Researcher: The target is the HigA family addiction module antidote protein, from Bacteria, and the binder is an antibody Fv, numbered sequentially along each chain, with H: for heavy and L: for light.
Target sequence: MNLLDYLNWLDANREAFPVKRATKPIPKHPGRVLREEFIDKLGMSQSDLARKLDCRFAKINEILNEKRAITPEFAIQLEALLGLPAETWVSLQAEYDLWRARQRAAG
Starting binder: VH: EVQLVESGGGLVQPGGSLRLSCAASGFTLSSYYTHWVRQAPGKGLEWVASISPILDVISYADSVKGRFTISADTSKNTAYLQMNSLRAEDTAVYYCARDGKPVYDPSDYTLSNYIDYWGQGTLVTVSS VL: DIQMTQSPSSLSASVGDRVTITCRASQSISNYLAWYQQKPGKAPKLLIYSASSLQSGVPSRFSGSRSGTDFTLTISSLQPEDFATYYCQQDKTKRLTFGQGTKVEIK

Modelled complex:
């Protein structure tokens, strides 16, 4: 079962599944992954990254500061540049967004 | 089929220069990290230099910094190692190697990639 | 730089033996560790990546594990083709470092 099939199955079967998420690690925003595993590890600059992705510096900066989501379109650009599949970027964003939504619901 | 073929090794005197080539086939070299890794006779593996052409990232081991230059010609799908001011301790088989695509581990949110293909190596002997 | 200390430097074993090789990192490297096999006159070949993941085409008798900064390569039942030198390599930083190697010889 691939990730998309699994996510669709989860969505279709939400009421059948008890929520047991208390011990799972806090998911990282994909911008933090981009910062830590690419920018910092490789010694890249934010302005170089913005230029290579043909986007404004502000967009990169906002993503790296976890203020802006990674869209599927941007995930495709990241795959072409960095090699990590677009599906992985999208999944990271979805996992973070879901965790954050659950935190808001809990108050 | 992914292949890396090194060439340009040989006998050279101390203080001399040599340029190694790494011809890549079966993949686009500019989209991957390429490493030079050397192995002195009877010794272990030692990383020398790396390049990512698409990212414009280059790094060198301290033992070669200032003497060696890594580069790539994307139109020829080939990486190079220019070796200057050669020393006896540079005697080794020089391997060209490629990182695979990054691998994500969701359990601890780590990304890594590892050398998945190596060339056959080319021997450099620095001797008077 | 991150130092990788490999032990033993060599070992003698018989076909069918369980073989264990260890590698210790000088600092935390998470799962950023690979194992390579090298036969005489040949280039190294990737066996294990991300500390414990088996590379495609590698026999299941090979396994890797991690405990803190200690990493272990295990060959569950040594075969004639497994007599080789084994290296660990960290990829926590792009300044790669290798262990000094472990030669596995026929007893």
């Amino acid at each position: 079962m691939n990730l998309l099939d699994y996510l669709n199955w989860l969505d279709a079967n939400r009421e059948a599944f008890p929520v047991k998420r208390a011990t799972k690690p806090i998911p990282k925003h994909p911008g933090r992954v981009l910062r830590e595993e690419f920018i910092d590890k490789l010694g890249m600059s934010q302005s170089d990254l913005a230029r290579k992705l043909d986007c404004r510096f502000a967009k990169i900066n906002e993503i790296l500061n976890e203020k802006r989501a990674i869209t599927p379109e941007f995930a495709i650009q990241l795959e072409a540049l960095l090699g990590l599949p677009a599906e992985t970027w999208v999944s990271l964003q979805a996992e973070y967004d879901l965790w954050r939504a659950r935190q808001r619901a809990a108050g | 089929e992914v292949q890396l073929v090194e060439s340009g090794g040989g006998l050279v005197q101390p203080g001399g220069s040599l340029r190694l080539s790494c011809a890549a086939s079966g993949f686009t070299l500019s989209s991957y990290y390429t490493h030079w890794v050397r192995q002195a006779p009877g010794k272990g593996l030692e990383w020398v230099a790396s390049i990512s052409p698409i990212l414009d990232v280059i790094s060198y081991a301290d033992s070669v910094k200032g003497r060696f230059t890594i580069s790539a010609d994307t139109s020829k799908n080939t990486a190079y190692l220019q070796m200057n001011s050669l020393r006896a301790e540079d005697t080794a088989v020089y391997y060209c190697a490629r990182d695979g695509k990054p691998v994500y581990d969701p359990s601890d949110y780590t990304l890594s990639n590892y050398i998945d293909y190596w060339g056959q190596g080319t021997l450099v002997t620095v001797s008077s | 730089d991150i130092q990788m200390t490999q032990s033993p430097s060599s070992l003698s074993a018989s076909v069918g033996d369980r073989v264990t090789i260890t590698c210790r990192a000088s600092q935390s490297i998470s799962n950023y560790l690979a194992w390579y096999q090298q036969k005489p006159g040949k280039a190294p070949k990737l066996l294990i990546y991300s500390a414990s993941s088996l590379q495609s085409g590698v026999p299941s008798r090979f396994s890797g594990s991690r405990s803190g900064t200690d990493f272990t390569l295990t060959i569950s039942s040594l075969q004639p083709e497994d007599f080789a030198t084994y290296y660990c390599q960290q990829d926590k930083t792009k300044r790669l470092t290798f262990g000094q190697g472990t030669k596995v010889e026929i007893k």

Modeller: Every structure and every binding outcome here is a computer model's estimate; nothing has been measured.

Researcher: The first step is H:I54F in CDR-H2, which swaps a branched aliphatic side chain for a larger aromatic one. What happens?

Modeller: Predicted affinity falls sharply, so the starting design remains the running best. There, H:I54 packs against the target's L81, and its backbone hydrogen-bonds to the target's K52. With F54 the model finds no docked pose it trusts, so there are no new contacts to compare. A likely reason is size: the flat ring may be too large for the space isoleucine fills.

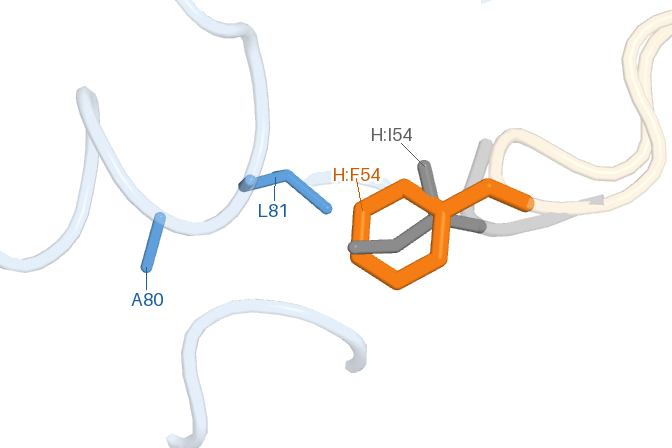
H:I54F beside the target's A80 and L81, with the old side chain in gray, the new one in orange and the target's residues in blue. The close-ups each come from a single predicted structure, whose polar contacts are dashed; the discussion ignores those that don't recur across predictions.

Researcher: Next come two mutations together in CDR-H3, H:K101T and H:Y104N. Both shorten the side chain, and the second also removes an aromatic ring.

Modeller: The double mutant is expected to be a much weaker binder, and the running best stays put. Before the change, H:K101 lies against the target's G83, while H:Y104 packs on the target's T88 and L92. Afterwards the predicted placement is too uncertain to read. Asparagine is small and polar, so it probably can't replace the tyrosine ring against L92, but the pair was tried only together and the blame can't be divided.

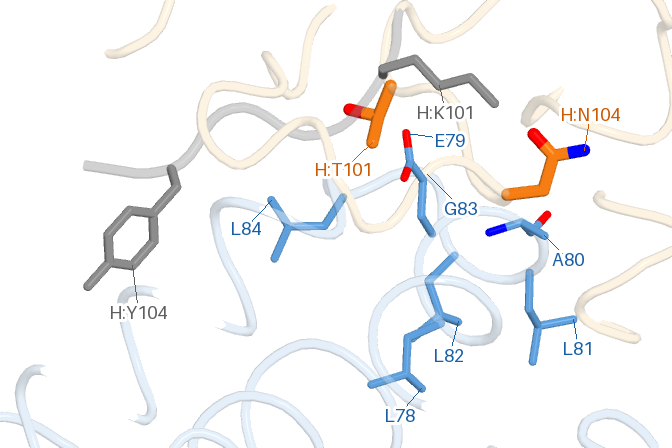
H:K101T and H:Y104N, laid onto the earlier design's pose, near the target's L78 to L84.

Researcher: Now the light chain: L:T93I in CDR-L3, a polar residue replaced by a greasy one of similar size.

Modeller: Computed binding goes down, though not as drastically as in the first two steps. Position 93 only grazes the target's K41, before and after. Elsewhere the model even adds contacts: H:L55 reaches the target's L82, H:Y109 reaches K24, and L:D91 forms a salt bridge with K41. The contacts therefore don't explain the drop, and the mutation is not carried forward.

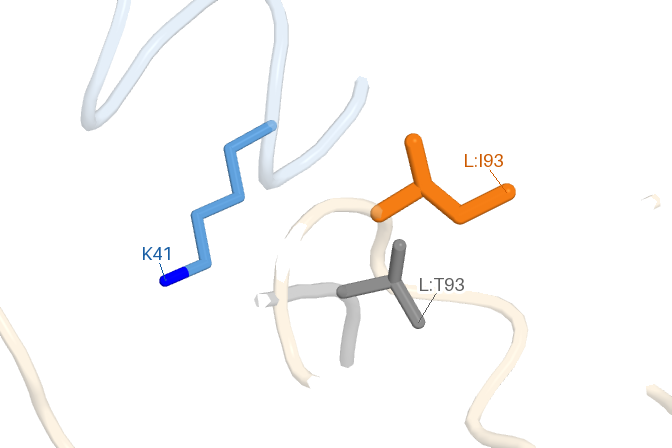
L:T93I beside the target's K41.

Researcher: Back to CDR-H2 with H:I54L and H:D56F at once. One is a subtle change of shape; the other trades a negative charge for an aromatic ring.

Modeller: Predicted affinity falls a long way, and the running best is unchanged. In that design, H:D56 packs on the target's K52 and makes a salt bridge with it, next to the I54 contacts already described. The pair leaves no trustworthy pose. Phenylalanine has no charge with which to keep the salt bridge, which may account for much of the loss, but this step alone can't separate it from I54L.

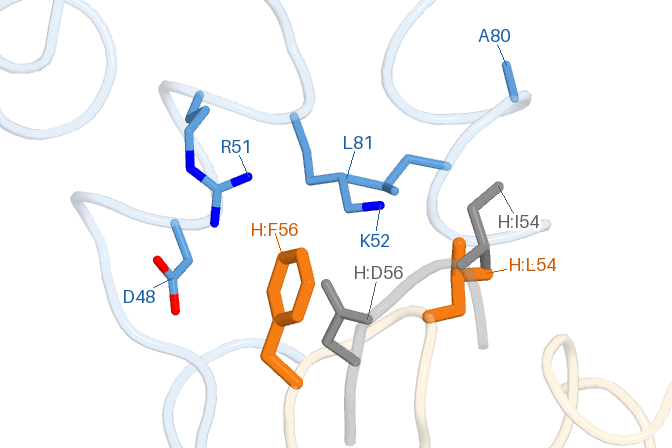
H:I54L and H:D56F near the target's D48, R51, K52, A80 and L81.

Researcher: What about the residue between them, H:L55P? Proline is a rigid residue to put into a loop.

Modeller: It is expected to be a far weaker binder, so the mutation is dropped. H:L55 normally packs on the target's M44 and L81, a greasy side chain against two greasy neighbours. With proline, the model no longer settles on a confident arrangement. Proline's smaller, rigid ring probably can't supply the same contact, and it may also disturb the loop.

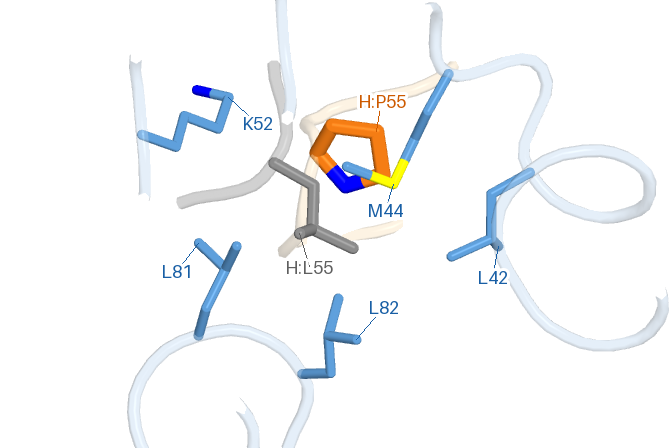
H:L55P near the target's L42, M44, K52, L81 and L82.

Researcher: H:D56T comes next, on its own this time. It keeps a small polar side chain but loses the negative charge.

Modeller: Computed binding goes down steeply, and the running best still stands. The aspartate's salt bridge to the target's K52 is the obvious casualty, since threonine is uncharged; once again no reliable pose emerges. Because this mutation stands alone, it points to the acid at 56 as important in its own right. Polarity without charge does not appear to be enough.

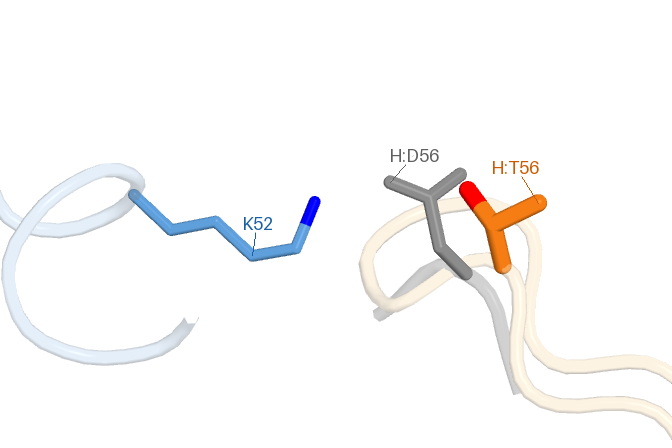
H:D56T, laid onto the earlier design's pose, beside the target's K52.

Researcher: Then a pair split across the chains: H:L55Y in CDR-H2, bulkier and aromatic, with L:T93E in CDR-L3, which adds a negative charge near the target's K41.

Modeller: Predicted affinity drops heavily, and neither mutation is kept. H:L55 loses its modelled packing on the target's M44 and L81, and L:93 had little contact to begin with. No confident pose remains for either residue. Tyrosine may be too large for leucine's place, but the two changes are not separated here.

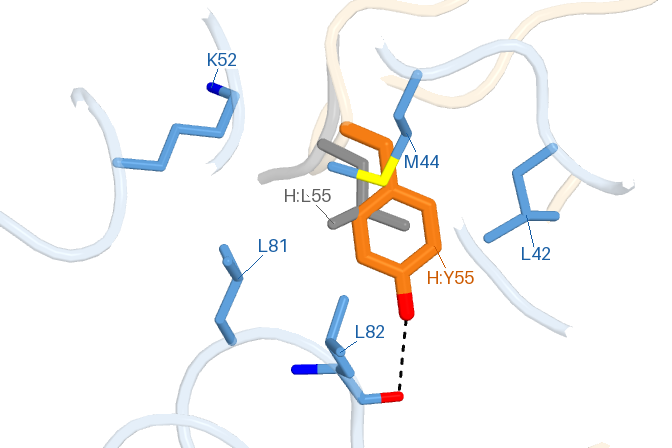
H:L55Y near the target's L42, M44, K52, L81 and L82.

Researcher: H:L111V in CDR-H3 trims a greasy side chain slightly. Does the interface tolerate it?

Modeller: It does more than that: computed binding goes up, and H:L111V joins the running best. Both leucine and valine pack on the target's E37, F38 and L84, but with valine the residue's backbone also hydrogen-bonds to E37. Nearby, H:Y109 now packs on the target's L92, L:D91 gains a salt bridge with K41, and L:K94 no longer sits close to that like-charged lysine. The smaller side chain perhaps lets the loop sit closer.

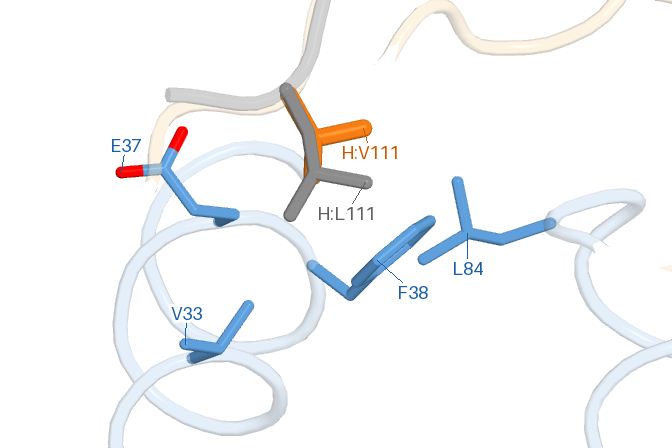
H:L111V near the target's V33, E37, F38 and L84.

Researcher: With V111 in place, the next mutation is H:I54V, a small trim at a position already seen twice.

Modeller: Predicted affinity holds steady, so the running best keeps isoleucine. Valine gives up the packing on the target's L81 but retains the backbone hydrogen bond to K52. That suggests the side chain's contact with L81 matters less than fitting the space, which would agree with the poor result for the larger phenylalanine.

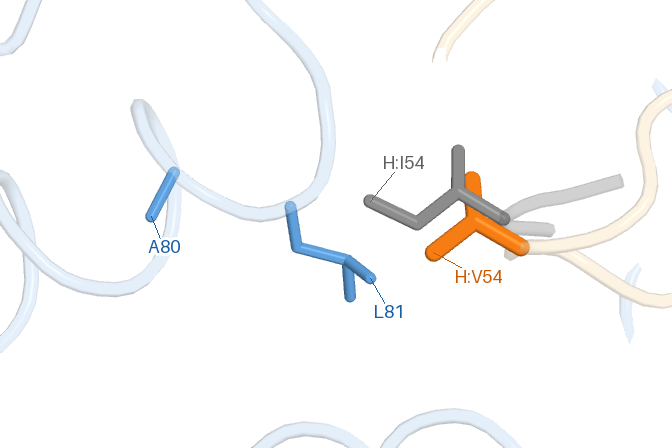
H:I54V beside the target's A80 and L81.

Researcher: Two CDR-H3 mutations arrive together: H:P102I, a rigid residue to a flexible greasy one, and H:N113R, which introduces a long positive side chain.

Modeller: The pair is expected to be a stronger binder, and both mutations are carried forward. At 102, isoleucine packs on the target's G83 and L84 just as proline did. At 113, asparagine had no steady contact, and arginine only skims F38 and L82. Around them, H:Y104 picks up L84 and H:Y109 picks up V33, while H:Y109 loses a hydrogen bond to E95. More greasy contact may be what helps, but the gain belongs to the pair, not to either mutation.

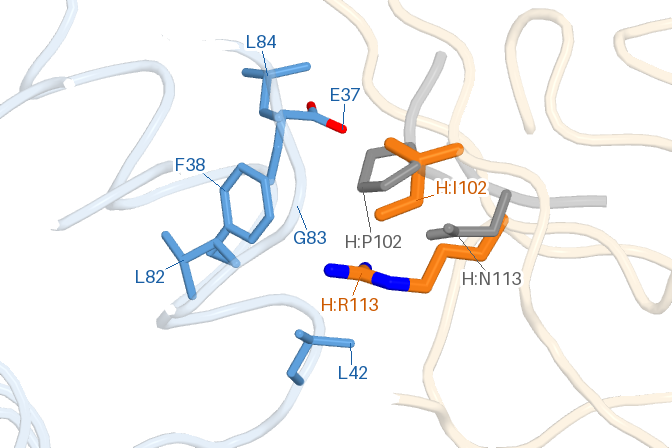
H:P102I and H:N113R near the target's E37, F38, L42, L82, G83 and L84.

Researcher: H:Y109V now cuts a large aromatic side chain in CDR-H3 down to a small aliphatic one.

Modeller: Computed binding goes down, and the tyrosine stays in the running best. H:Y109 packs on the target's P27, K28, V33 and L92; valine keeps only K28. H:Y104 also loses its contact with L92. Valine is probably too short to cover the surface that the ring covers.

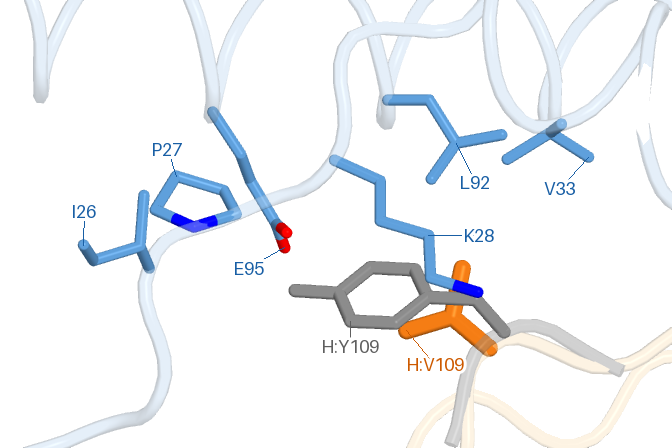
H:Y109V near the target's I26, P27, K28, V33, L92 and E95.

Researcher: In CDR-L3, L:D91G removes the side chain altogether, charge included.

Modeller: This one is expected to be a weaker binder, so the aspartate is retained. Glycine preserves the backbone hydrogen bond to the target's K41 but not the salt bridge with the same lysine. The lost charge pairing is the likeliest reason, since the backbone contact survives.

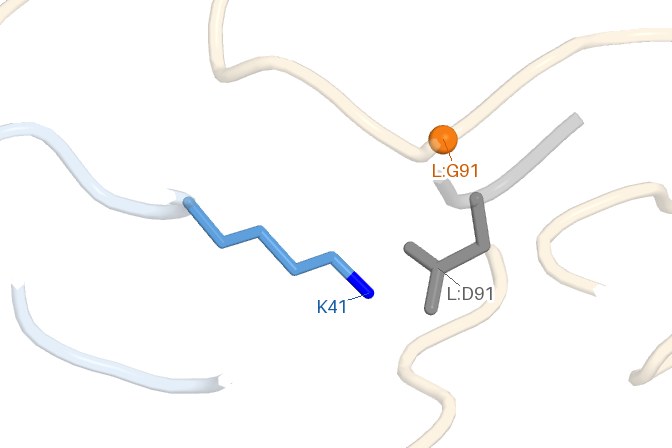
L:D91G beside the target's K41.

Researcher: H:L55V returns to CDR-H2 with a milder change than proline or tyrosine: still greasy, only shorter.

Modeller: Even so, predicted affinity falls, and leucine remains in the running best. Valine still packs on the target's M44 but no longer on L81. Its shorter reach probably explains the loss, and all three replacements tried at 55, one of them alongside a second mutation, come out behind leucine.

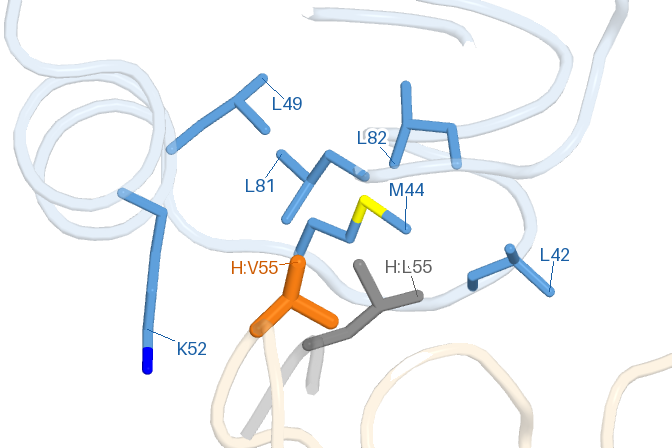
H:L55V near the target's L42, M44, L49, K52, L81 and L82.

Researcher: H:D108S, in CDR-H3, replaces an acid with a small neutral residue.

Modeller: Computed binding goes up, and the serine enters the running best. Yet residue 108 merely brushes the target's K28 both before and after, and no other contact changes. The interface gives no explanation for the gain, so it is best left as an observation.

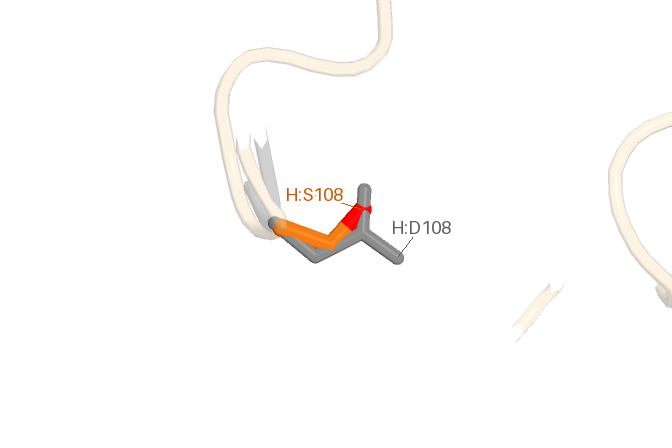
H:D108S, with no target residue close enough to be drawn.

Researcher: L:K92R in CDR-L3 keeps the positive charge and changes only the group that carries it.

Modeller: There is no real change in predicted affinity, and the running best keeps lysine. Both residues touch the target's K41 only lightly. The model does show H:R113 gaining a hydrogen bond to the backbone of L82, but without any overall benefit. Like replaces like here, at a position with little contact.

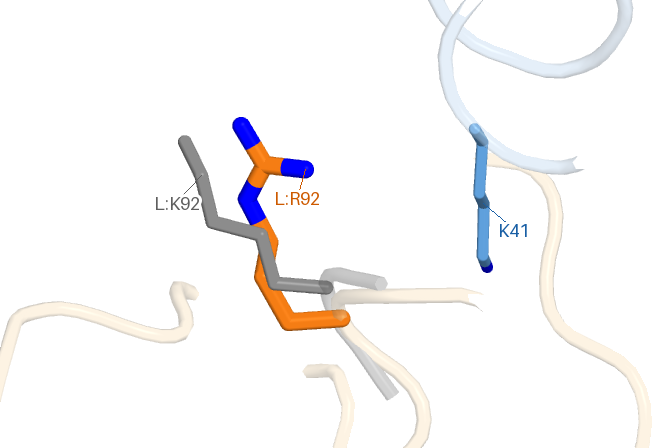
L:K92R beside the target's K41.

Researcher: H:V111Y revisits the position where leucine gave way to valine, this time with a large aromatic side chain.

Modeller: Computed binding goes down dramatically, so valine stays. In the running best, the backbone of H:V111 hydrogen-bonds to the target's E37 and K41, and the side chain packs on E37 and F38. Tyrosine finds other partners, V33, L84 and L92, and keeps E37, but both backbone hydrogen bonds and the F38 contact disappear. Its bulk probably forces the loop out of place, so new packing doesn't make up for what is lost.

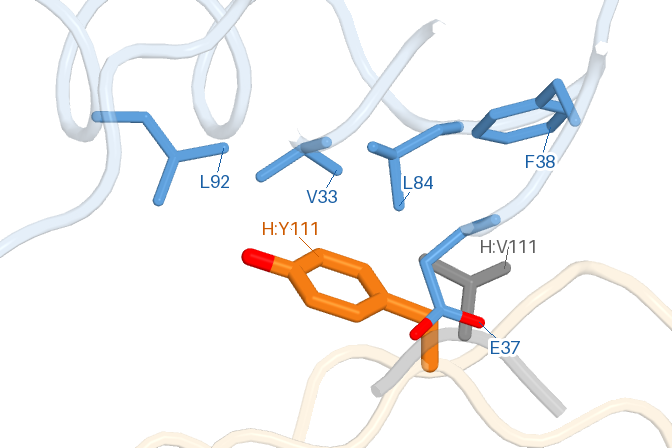
H:V111Y near the target's V33, E37, F38, L84 and L92.

Researcher: And H:V57T, in CDR-H2, a swap of similar size that adds a hydroxyl?

Modeller: Predicted affinity is essentially level, and the mutation is not adopted. Valine lightly touches the target's L42 and M44; threonine does the same and also grazes G43. With so little contact at stake, a small change in polarity seems to matter little.

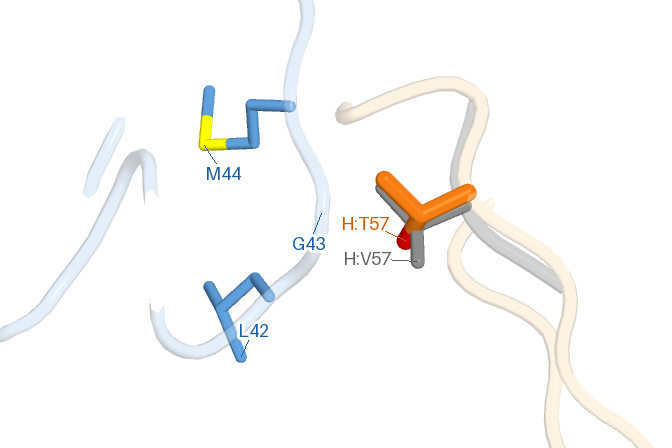
H:V57T near the target's L42, G43 and M44.

Researcher: Which design stands at the end?

Modeller: The overall best carries H:L111V, H:P102I, H:N113R and H:D108S, and it is predicted to bind far more strongly than the starting design, with a confidently modelled interface.
Final binder: VH: EVQLVESGGGLVQPGGSLRLSCAASGFTLSSYYTHWVRQAPGKGLEWVASISPILDVISYADSVKGRFTISADTSKNTAYLQMNSLRAEDTAVYYCARDGKIVYDPSSYTVSRYIDYWGQGTLVTVSS VL: DIQMTQSPSSLSASVGDRVTITCRASQSISNYLAWYQQKPGKAPKLLIYSASSLQSGVPSRFSGSRSGTDFTLTISSLQPEDFATYYCQQDKTKRLTFGQGTKVEIK

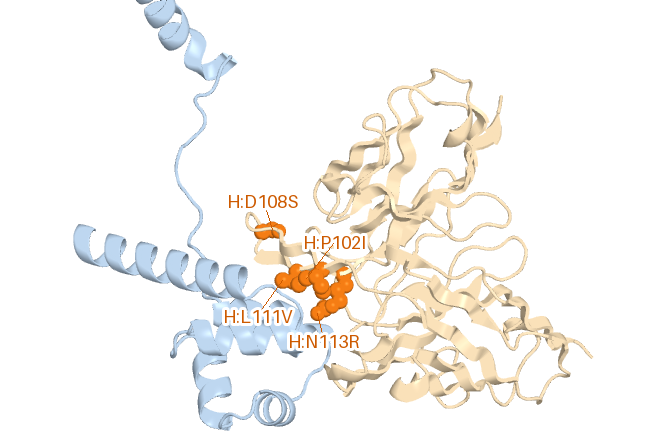
The whole final complex, with the target in pale blue, the binder in pale orange and the side chains that differ from the start as orange spheres.

Researcher: What, then, does this target want from a binder?

Modeller: The predictions favor a negative charge facing each of two target lysines: H:D56 for K52, where losing the acid alone is very costly, and L:D91 for K41. Between them, CDR-H2 needs leucine at H:55 to reach M44 and L81, and a modest aliphatic residue at H:54, where valine does as well as isoleucine but phenylalanine does not.

In CDR-H3, H:111 favors compact, greasy valine over leucine, and strongly over tyrosine. H:109 wants its broad aromatic ring across P27, K28, V33 and L92. H:Y104 packs on L84, T88 and L92 and probably deserves keeping, though it was changed only together with H:K101. Isoleucine at H:102 and arginine at H:113 are favored as a pair, and serine at H:108 for reasons the contacts don't show.

H:Y33, L:Y32 and L:K94 also touch the target, but no mutation tests them. The things to avoid are uncharged replacements at H:56 and L:91, proline or a shortened side chain at H:55, and extra bulk at H:54 or H:111. Light contact is no guarantee of freedom either: L:K92R and H:V57T change little, yet L:T93I is predicted to weaken binding.